Reading the interface between a minibinder and a lasso peptide B2 protein

A phenylalanine at the start of a target helix lies where two helices of the starting binder meet the surface, with arginines nearby and a largely hydrophobic sheet beyond. The target is the lasso peptide biosynthesis B2 protein from Gemmatimonadales, or possibly one domain of it, and the binder has 74 residues. All structures and binding outcomes here are computational estimates, and none has been measured.

Target sequence: MTRLARFVRLPSPDRGALIEAALALGLSSLLIRTIGFSRIARRLGRHMAEGPTVATPESVADAARVRWAVDTAARVLPWKPVCLPQAIAATLMLNRRDIASILYLGVDPTRALDAHAWVRVGEVTVTGGPVDQRFAVVSTFACPG

Starting binder: DEEEEKKKKKVKKIIKKNKKKIKKLKKNGDVSEEDIFDKAEDMLMKEAKEEGVDLDDEVLMYAPVRLHYLLRKQ

Backbone model:
Amino acid sequence: MTRLARFVRLPSPDRGALIEAALALGLSSLLIRTIGFSRIARRLGRHMAEGPTVATPESVADAARVRWAVDTAARVLPWKPVCLPQAIAATLMLNRRDIASILYLGVDPTRALDAHAWVRVGEVTVTGGPVDQRFAVVSTFACPG
Amino acid sequence: DEEEEKKKKKVKKIIKKNKKKIKKLKKNGDVSEEDIFDKAEDMLMKEAKEEGVDLDDEVLMYAPVRLHYLLRKQ
Repeated sequence: MTRLARFVRLPSPDRGALIEAALALGLSSLLIRTIGFSRIARRLGRHMAEGPTVATPESVADAARVRWAVDTAARVLPWKPVCLPQAIAATLMLNRRDIASILYLGVDPTRALDAHAWVRVGEVTVTGGPVDQRFAVVSTFACPG
Repeated sequence: DEEEEKKKKKVKKIIKKNKKKIKKLKKNGDVSEEDIFDKAEDMLMKEAKEEGVDLDDEVLMYAPVRLHYLLRKQ
């Protein structure tokens, strides 16, 4: 079954989320190249602030849809967005849904300080998961939604 | 990929070379901590581009994260 045929057969909310994710990934990639990550992140959330501890079941379900949409779009887009554009795109989608999230930047001190970015809503890892426990968090951005 | 590791090493060297300049940004009372990250990122990316580093998606992720590591560690 072709990707187009599978796309057409998706339920309407999933089709919408996938299109939104593709647009958000494109926008994220453009913004990173034009104004840089630091300015984007600071506008999306508060640097090193504490995030929410509780996510409603409704928010968890929406976060799962965002997770699926961003992951799927990232795999099919021709430029293969990496973890940072994925994190920003997910944060944009979660903000549109009024869902609070936390964007993390981390390094792996055992692997030449390899860089990683991931996003959580409560206990749900929306992008960049599963996170290897070797990654040390160097910055957070609490996005109130 | 060997090419990506070479790019990352160049960025790492640029950060080390400019460590004193970056630290001066932190000491400047006119610049907020968040503006320090913005200015340091701009400086890093400009110098990487001038040294011929191809600013692909992996570099555009690696550079700011590494910069955050340096500035947070002091």

The binder's second helix faces the target's Phe37, Ser38, Arg39 and Arg42. Its third helix runs from the target's Arg33 and Val82 across the sheet bearing Leu105, Val107 and Val138. Mutations are always in the binder, and each mutant is compared with the template, the best design so far.

The first mutant has lysine in place of Phe37, threonine in place of Val65 and glutamate in place of Tyr69. Predicted binding is greatly reduced. The old residues rest against the target's His47, Leu105 and Val107, respectively, and the mutant has no reliable placement. Making all three more polar plausibly weakens hydrophobic packing.

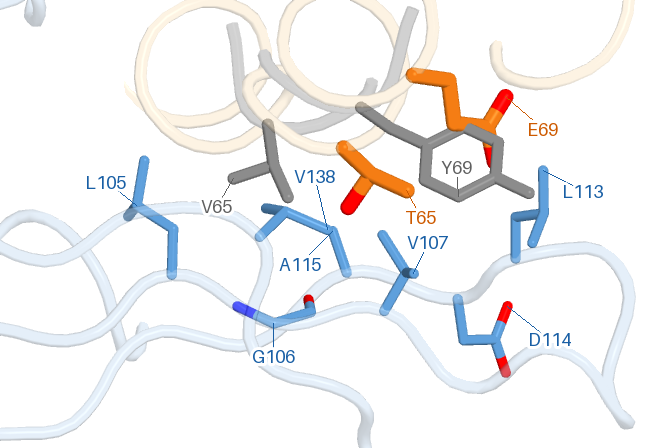
Thr65 and Glu69, overlaid on the template's pose near the target's Leu105 and Val107, with old side chains gray, new ones orange and target residues blue. Here and below, any dashes link polar atoms that lie close in one sampled model; some don't hold up in repeat predictions, and the text doesn't count them.

With aspartate in place of Glu41, isoleucine in place of Leu55 and leucine in place of Val65, predicted binding is weaker. Asp41 retains hydrogen bonds to the target's Phe37 and Ser38 but loses glutamate's packing, while Leu65 keeps valine's partners. Ile55 trades a backbone hydrogen bond to the target's Arg33 for packing. The binder shifts, and its Asp57 loses a salt bridge to that arginine, so even conservative mutations can disturb neighbors.

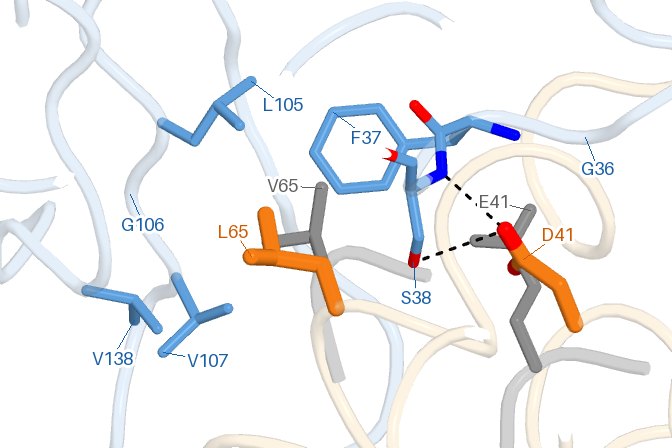
Asp41 and Leu65 with the target's Phe37, Ser38, Leu105 and Val107.

Leucine in place of Glu58, together with arginine in place of Tyr69, is predicted to destabilize the complex severely. Glu58 only grazes the target's Val82, whereas Tyr69 lies against its Val107, Leu113 and Val138. That makes position 69 the more obvious suspect, but no dependable pose emerges to check this.

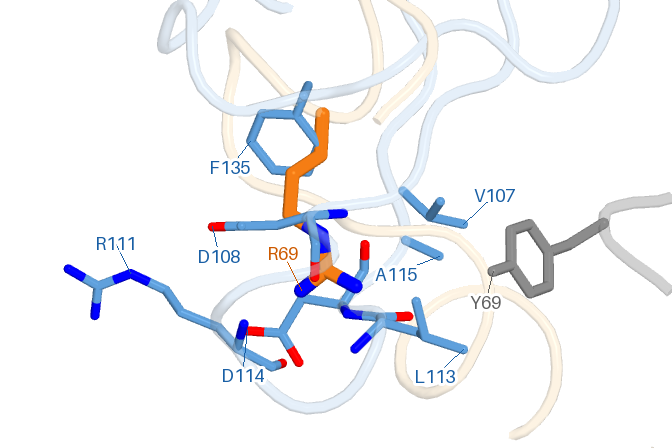
Arg69 overlaid on the template's pose, near the target's Val107 and Leu113.

Next come histidine in place of Lys8 and serine in place of Glu34, and predicted binding is reduced. His8 touches the target's Leu113, where lysine only brushed Asp114. Ser34 still meets the target's Arg42, as glutamate did. These contacts offer no clear explanation.

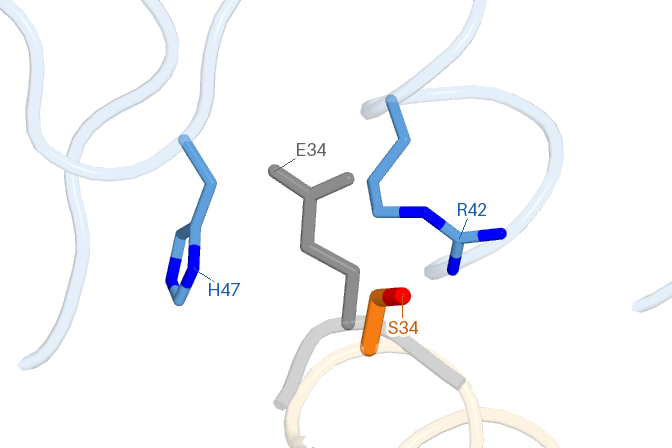
Ser34 beside the target's Arg42 and His47.

Tyrosine in place of Glu34, glutamine in place of Asp57 and leucine in place of Gln74 give stronger predicted binding. Gln57 gives up aspartate's salt bridge to the target's Arg33 and hydrogen-bonds to the backbone of its Trp79, Lys80 and Val82, while packing on Pro81. An amide can both donate and accept hydrogen bonds, which may suit this loop. Tyr34 stays against the target's Arg42, position 74 makes no lasting contact, and the binder's Glu33 gains a hydrogen bond to the target's His47. Credit cannot be divided, and all three mutations enter the template.

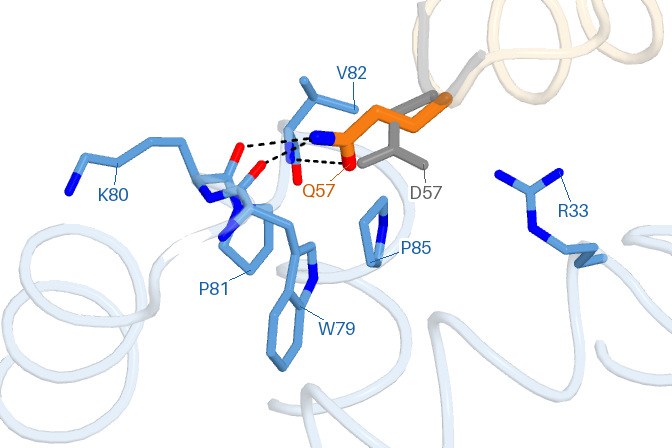
Gln57 with the target's Arg33 and its loop from Trp79 to Val82.

The next mutant carries glutamine in place of Glu58, lysine in place of Leu60 and leucine in place of Tyr69. Predicted binding is much weaker, and the model finds no convincing arrangement. Leu60 had packed on the target's Ile32 and Arg33, a hydrophobic and a positive neighbor that lysine would be expected to suit poorly. Losing the ring at position 69 may also contribute.

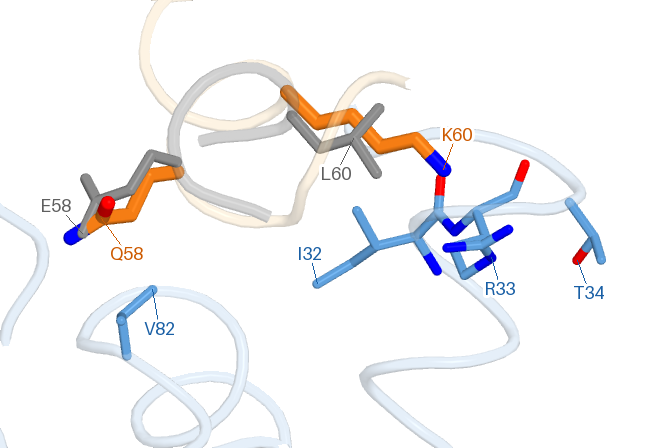
Gln58 and Lys60 near the target's Ile32, Arg33 and Val82.

Asparagine in place of Asp38, tyrosine in place of Asp42 and proline in place of Met61 sharply reduce predicted binding. The aspartates had formed salt bridges with the target's Arg42 and Arg39, and Met61 had covered its Cys83 and Leu84. No trustworthy pose remains. Either the lost charges or proline's tendency to break a helix could be responsible.

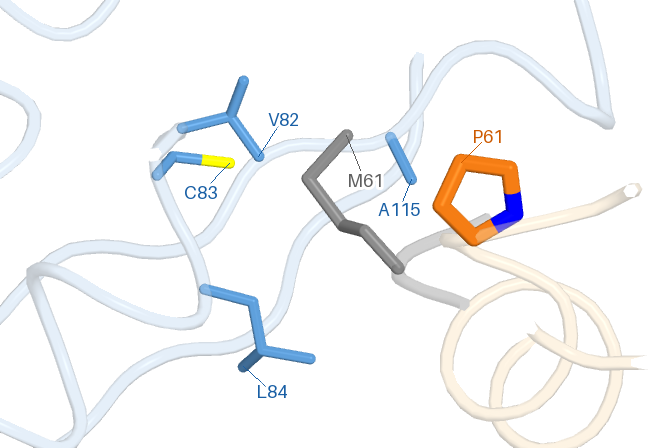
Pro61 beside the target's Val82, Cys83 and Leu84.

When aspartate in place of Glu41 is paired with leucine in place of Glu58, predicted binding is far weaker. Asp41 holds the target's Ser38 but loses the bond to its Phe37 backbone and the packing on Gly36 and Phe37. Leu58 makes no stable contact, and the binder's Gln57 loses part of its grip on the loop. Aspartate is probably too short, although both mutations remain suspects.

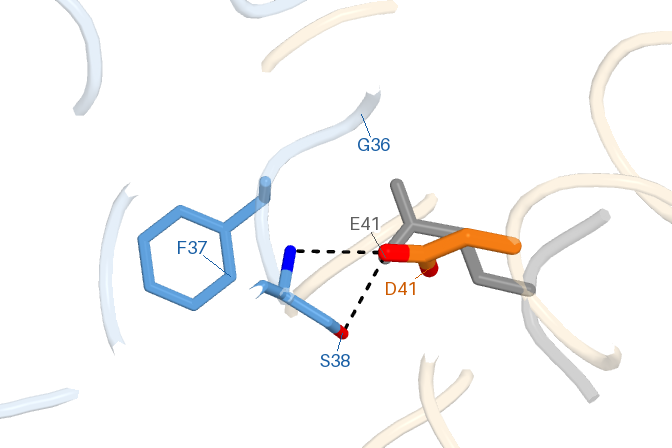
Asp41 with the target's Gly36, Phe37 and Ser38.

Arginine in place of Leu55 and histidine in place of Leu60 are predicted to destabilize the complex substantially. Arg55 loses a backbone hydrogen bond to the target's Arg33 and brings its own positive charge close to it. His60 still touches that arginine but leaves the target's Ile32. Repulsion and poorer hydrophobic packing are both plausible causes.

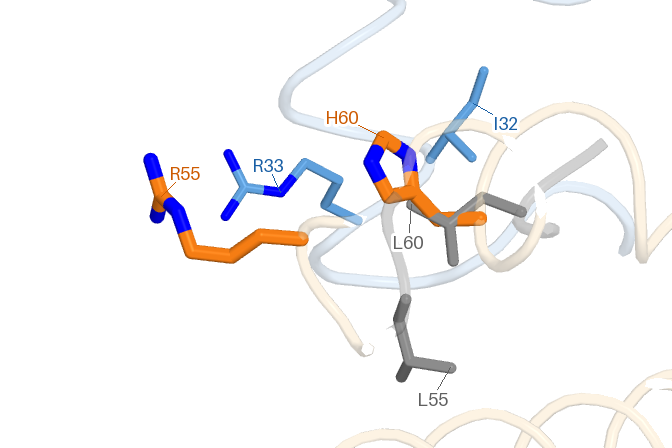
Arg55 and His60 facing the target's Ile32 and Arg33.

With leucine in place of Phe37 and asparagine in place of Asp42, predicted binding is essentially unchanged. Leu37 loses the ring's contact with the target's His47, though its backbone bonds to Ser38. Asn42 gives up the salt bridge to the target's Arg39, which the binder's Asp38 takes over, leaving Arg42. Such rearrangement may cushion the losses. The template stays as it is.

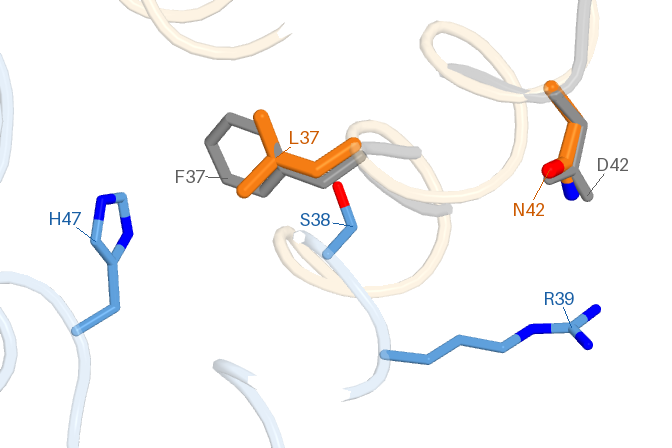
Leu37 and Asn42 with the target's Ser38, Arg39 and His47.

Histidine in place of Asp38, alanine in place of Glu41 and threonine in place of Tyr69 greatly weaken predicted binding. The mutant cannot be placed with confidence. Together, the mutations remove the charge paired with the target's Arg42, the carboxylate bonded to its Phe37 and Ser38, and much of the bulk over its Val107.

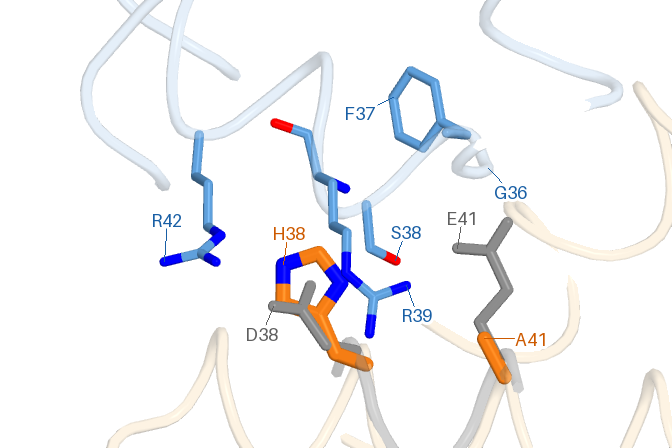
His38 and Ala41 overlaid on the template's pose, near the target's Phe37, Ser38, Arg39 and Arg42.

Another mutant has phenylalanine in place of Tyr34 and glutamine in place of Glu41. Predicted binding is strongly reduced. Phe34 keeps the contact with the target's Arg42 and also touches His47, but Gln41 loses glutamate's hydrogen bonds and only skims the site. The target's Phe37 and Ser38 begin a helix, where free backbone NH groups favor a negative partner. Glutamine has the length without the charge, a likely source of the loss.

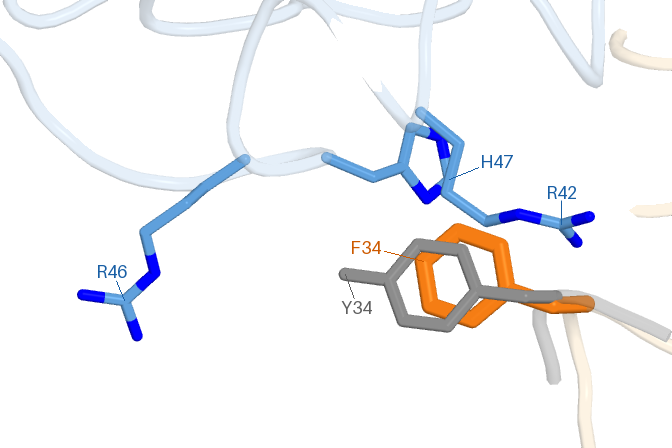
Phe34 with the target's Arg42, Arg46 and His47.

Lysine in place of Glu5, combined with isoleucine in place of Val65, improves predicted binding. Ile65 keeps valine's contacts with the target's Leu105 and Ala115 and reaches His116, suggesting that its extra carbon fills available space. Position 5, previously without a lasting contact, joins the binder's Lys8 and Lys9 against the target's Leu113, while Lys12 meets Ala112. The binder's Arg66 and Tyr69 release that leucine, and Lys8 loses a salt bridge to the target's Asp114. Either mutation could drive the gain, and both join the template.

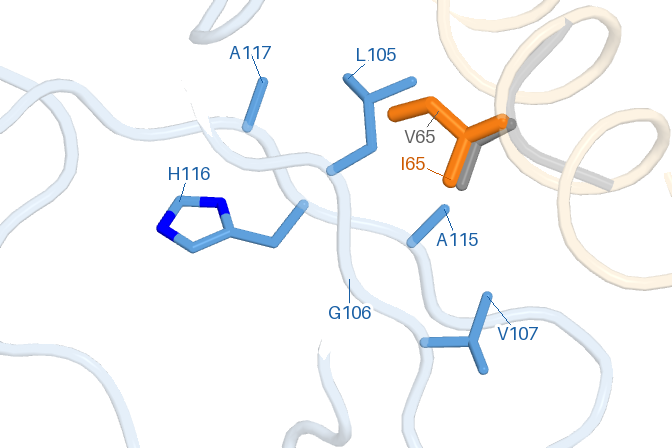
Ile65 among the target's Leu105, Ala115 and His116.

Alanine in place of Glu41 and leucine in place of Arg72 leave predicted binding much weaker, with no credible pose. Arg72 had rested on the target's Val138. Alanine has no side-chain group to bond with the target's Phe37 and Ser38, so the result fits a need for glutamate here without isolating it.

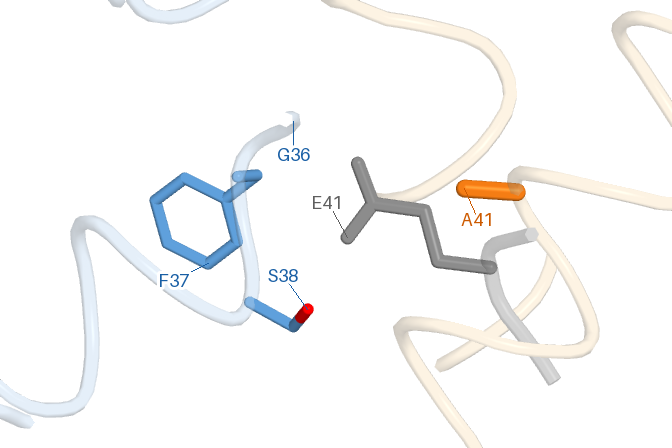
Ala41 opposite the target's Gly36, Phe37 and Ser38.

Asparagine in place of Asp56 and lysine in place of Tyr62 are predicted to destabilize the complex considerably. Position 56 remains at the fringe of the target's Arg33. Tyr62 had packed on the target's Leu113 and bonded to the Ala112 backbone, whereas Lys62 turns to Ala115 and forms a salt bridge with Asp114. The binder's first-helix lysines also leave that leucine, and the new ion pair apparently cannot repay the lost packing.

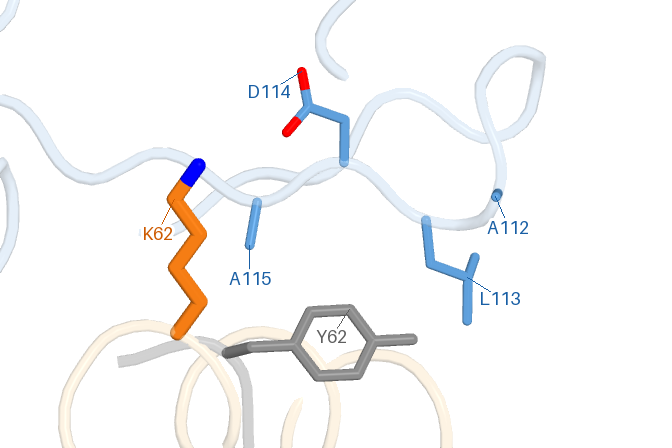
Lys62 with the target's Leu113, Asp114 and Ala115.

For tyrosine in place of Glu33 with aspartate in place of Leu60, predicted binding is severely reduced. No reliable complex is modelled. Glu33 had hydrogen-bonded to the target's His47, and Leu60 had covered its Ile32. Aspartate might be expected to suit the target's nearby Arg33, yet acidic, basic and histidine replacements at position 60 have all fared badly, each alongside other mutations.

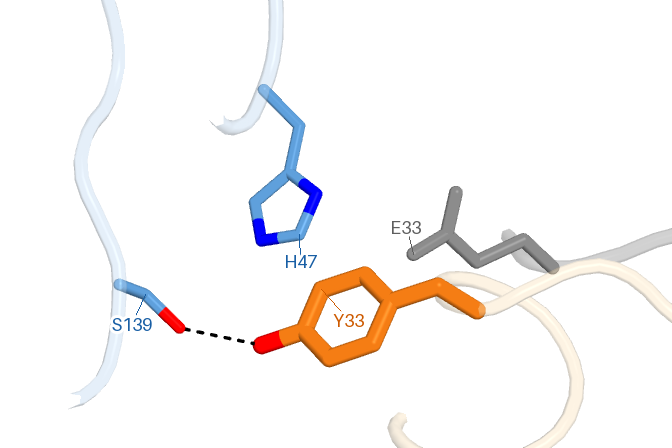
Tyr33 near the target's His47 and Ser139.

Leucine in place of Glu33, leucine in place of Phe37 and tyrosine in place of Gln57 make predicted binding far weaker. Leu33 touches the target's His47 without a hydrogen bond, and Leu37 loses that histidine. Tyr57 packs on the target's Trp79, Pro81 and Val82 and bonds to Ser29, but drops glutamine's backbone bonds. Some first-helix contacts also disappear. Since Leu37 was tolerated earlier, the lost hydrogen bonds are the likelier explanation.

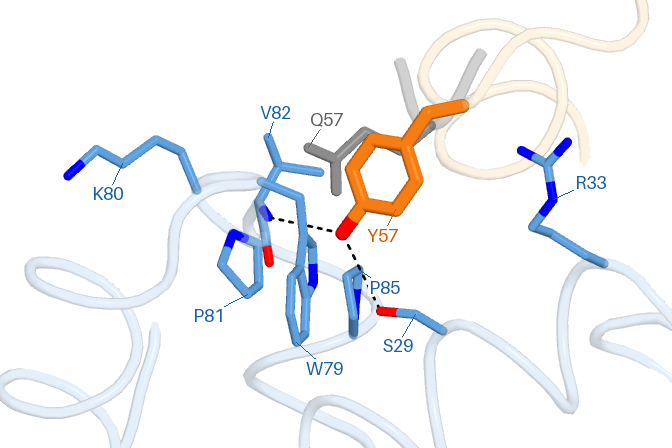
Tyr57 with the target's Ser29, Trp79, Pro81 and Val82.

Tyrosine in place of Lys12 and aspartate in place of Tyr34 leave predicted binding about the same. Tyr12 inherits the contact with the target's Ala112, and Asp34 keeps its Arg42 but loses His47. A ring at position 34 therefore seems dispensable in this setting. Neither mutation is kept.

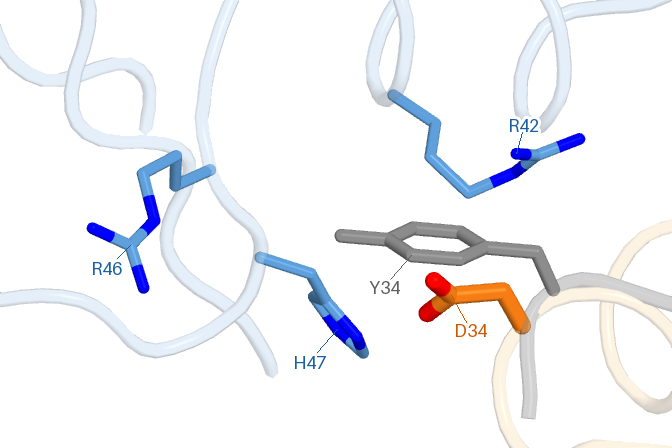
Asp34 beside the target's Arg42, Arg46 and His47.

Phenylalanine in place of Tyr62 and lysine in place of Tyr69 are predicted to stabilize the complex. Phe62 stays on the target's Leu113 without the bond to Ala112, suggesting that the ring matters more than the hydroxyl. Lys69 keeps tyrosine's contacts with the target's Val107 and Val138, presumably through its hydrocarbon stem. The contacts do not explain the gain, but earlier losses involving position 69 cannot simply reflect a need for tyrosine. Both mutations are kept.

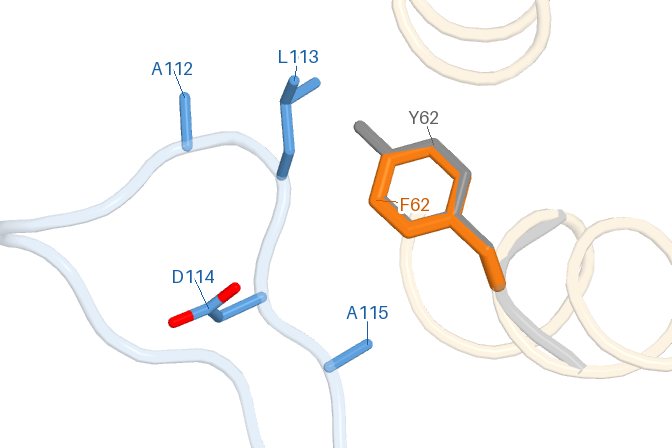
Phe62 with the target's Ala112, Leu113, Asp114 and Ala115.

This template is the best design overall, carrying Lys5, Tyr34, Gln57, Phe62, Ile65, Lys69 and Leu74. Its modelled interface is confident, and its predicted binding is much stronger than that of the starting design.

Final binder: DEEEKKKKKKVKKIIKKNKKKIKKLKKNGDVSEYDIFDKAEDMLMKEAKEEGVDLDQEVLMFAPIRLHKLLRKL

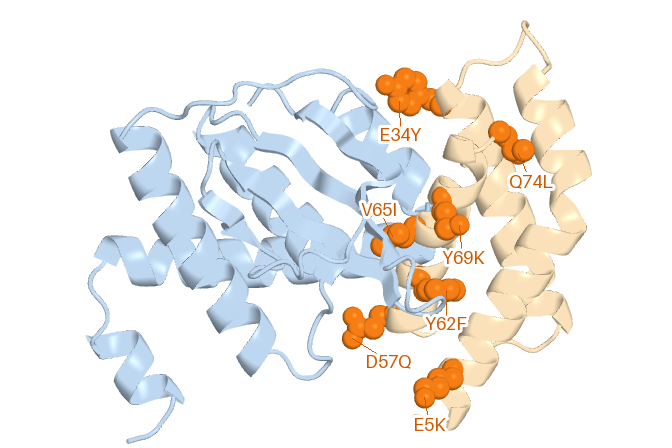
The final complex, with the target pale blue, the binder pale orange and side chains that differ from the start as orange spheres.

The predictions favor a binder with glutamate at position 41, capping the target helix at Phe37 and Ser38, and glutamine at 57, bonding to the backbone from the target's Trp79 to Val82. They favor hydrophobic packing along the third helix: leucine at 60 on the target's Ile32, methionine at 61 on Cys83 and Leu84, an aromatic ring at 62 on Leu113, and isoleucine at 65 on Leu105 and Ala115. Lysine serves at 69 over the target's Val107 and Val138, and first-helix lysines add packing around its Leu113. Acidic binder residues suit the target's Arg39, Arg42 and His47, with some latitude at binder positions 34, 37 and 42.

The predictions disfavor shortening or neutralizing the binder's Glu41, polar replacements at 60, positive charge beside the target's Arg33, proline within the third helix, and trading the ring at 62 for a salt bridge. Because every mutant combines mutations, each of these preferences remains an inference.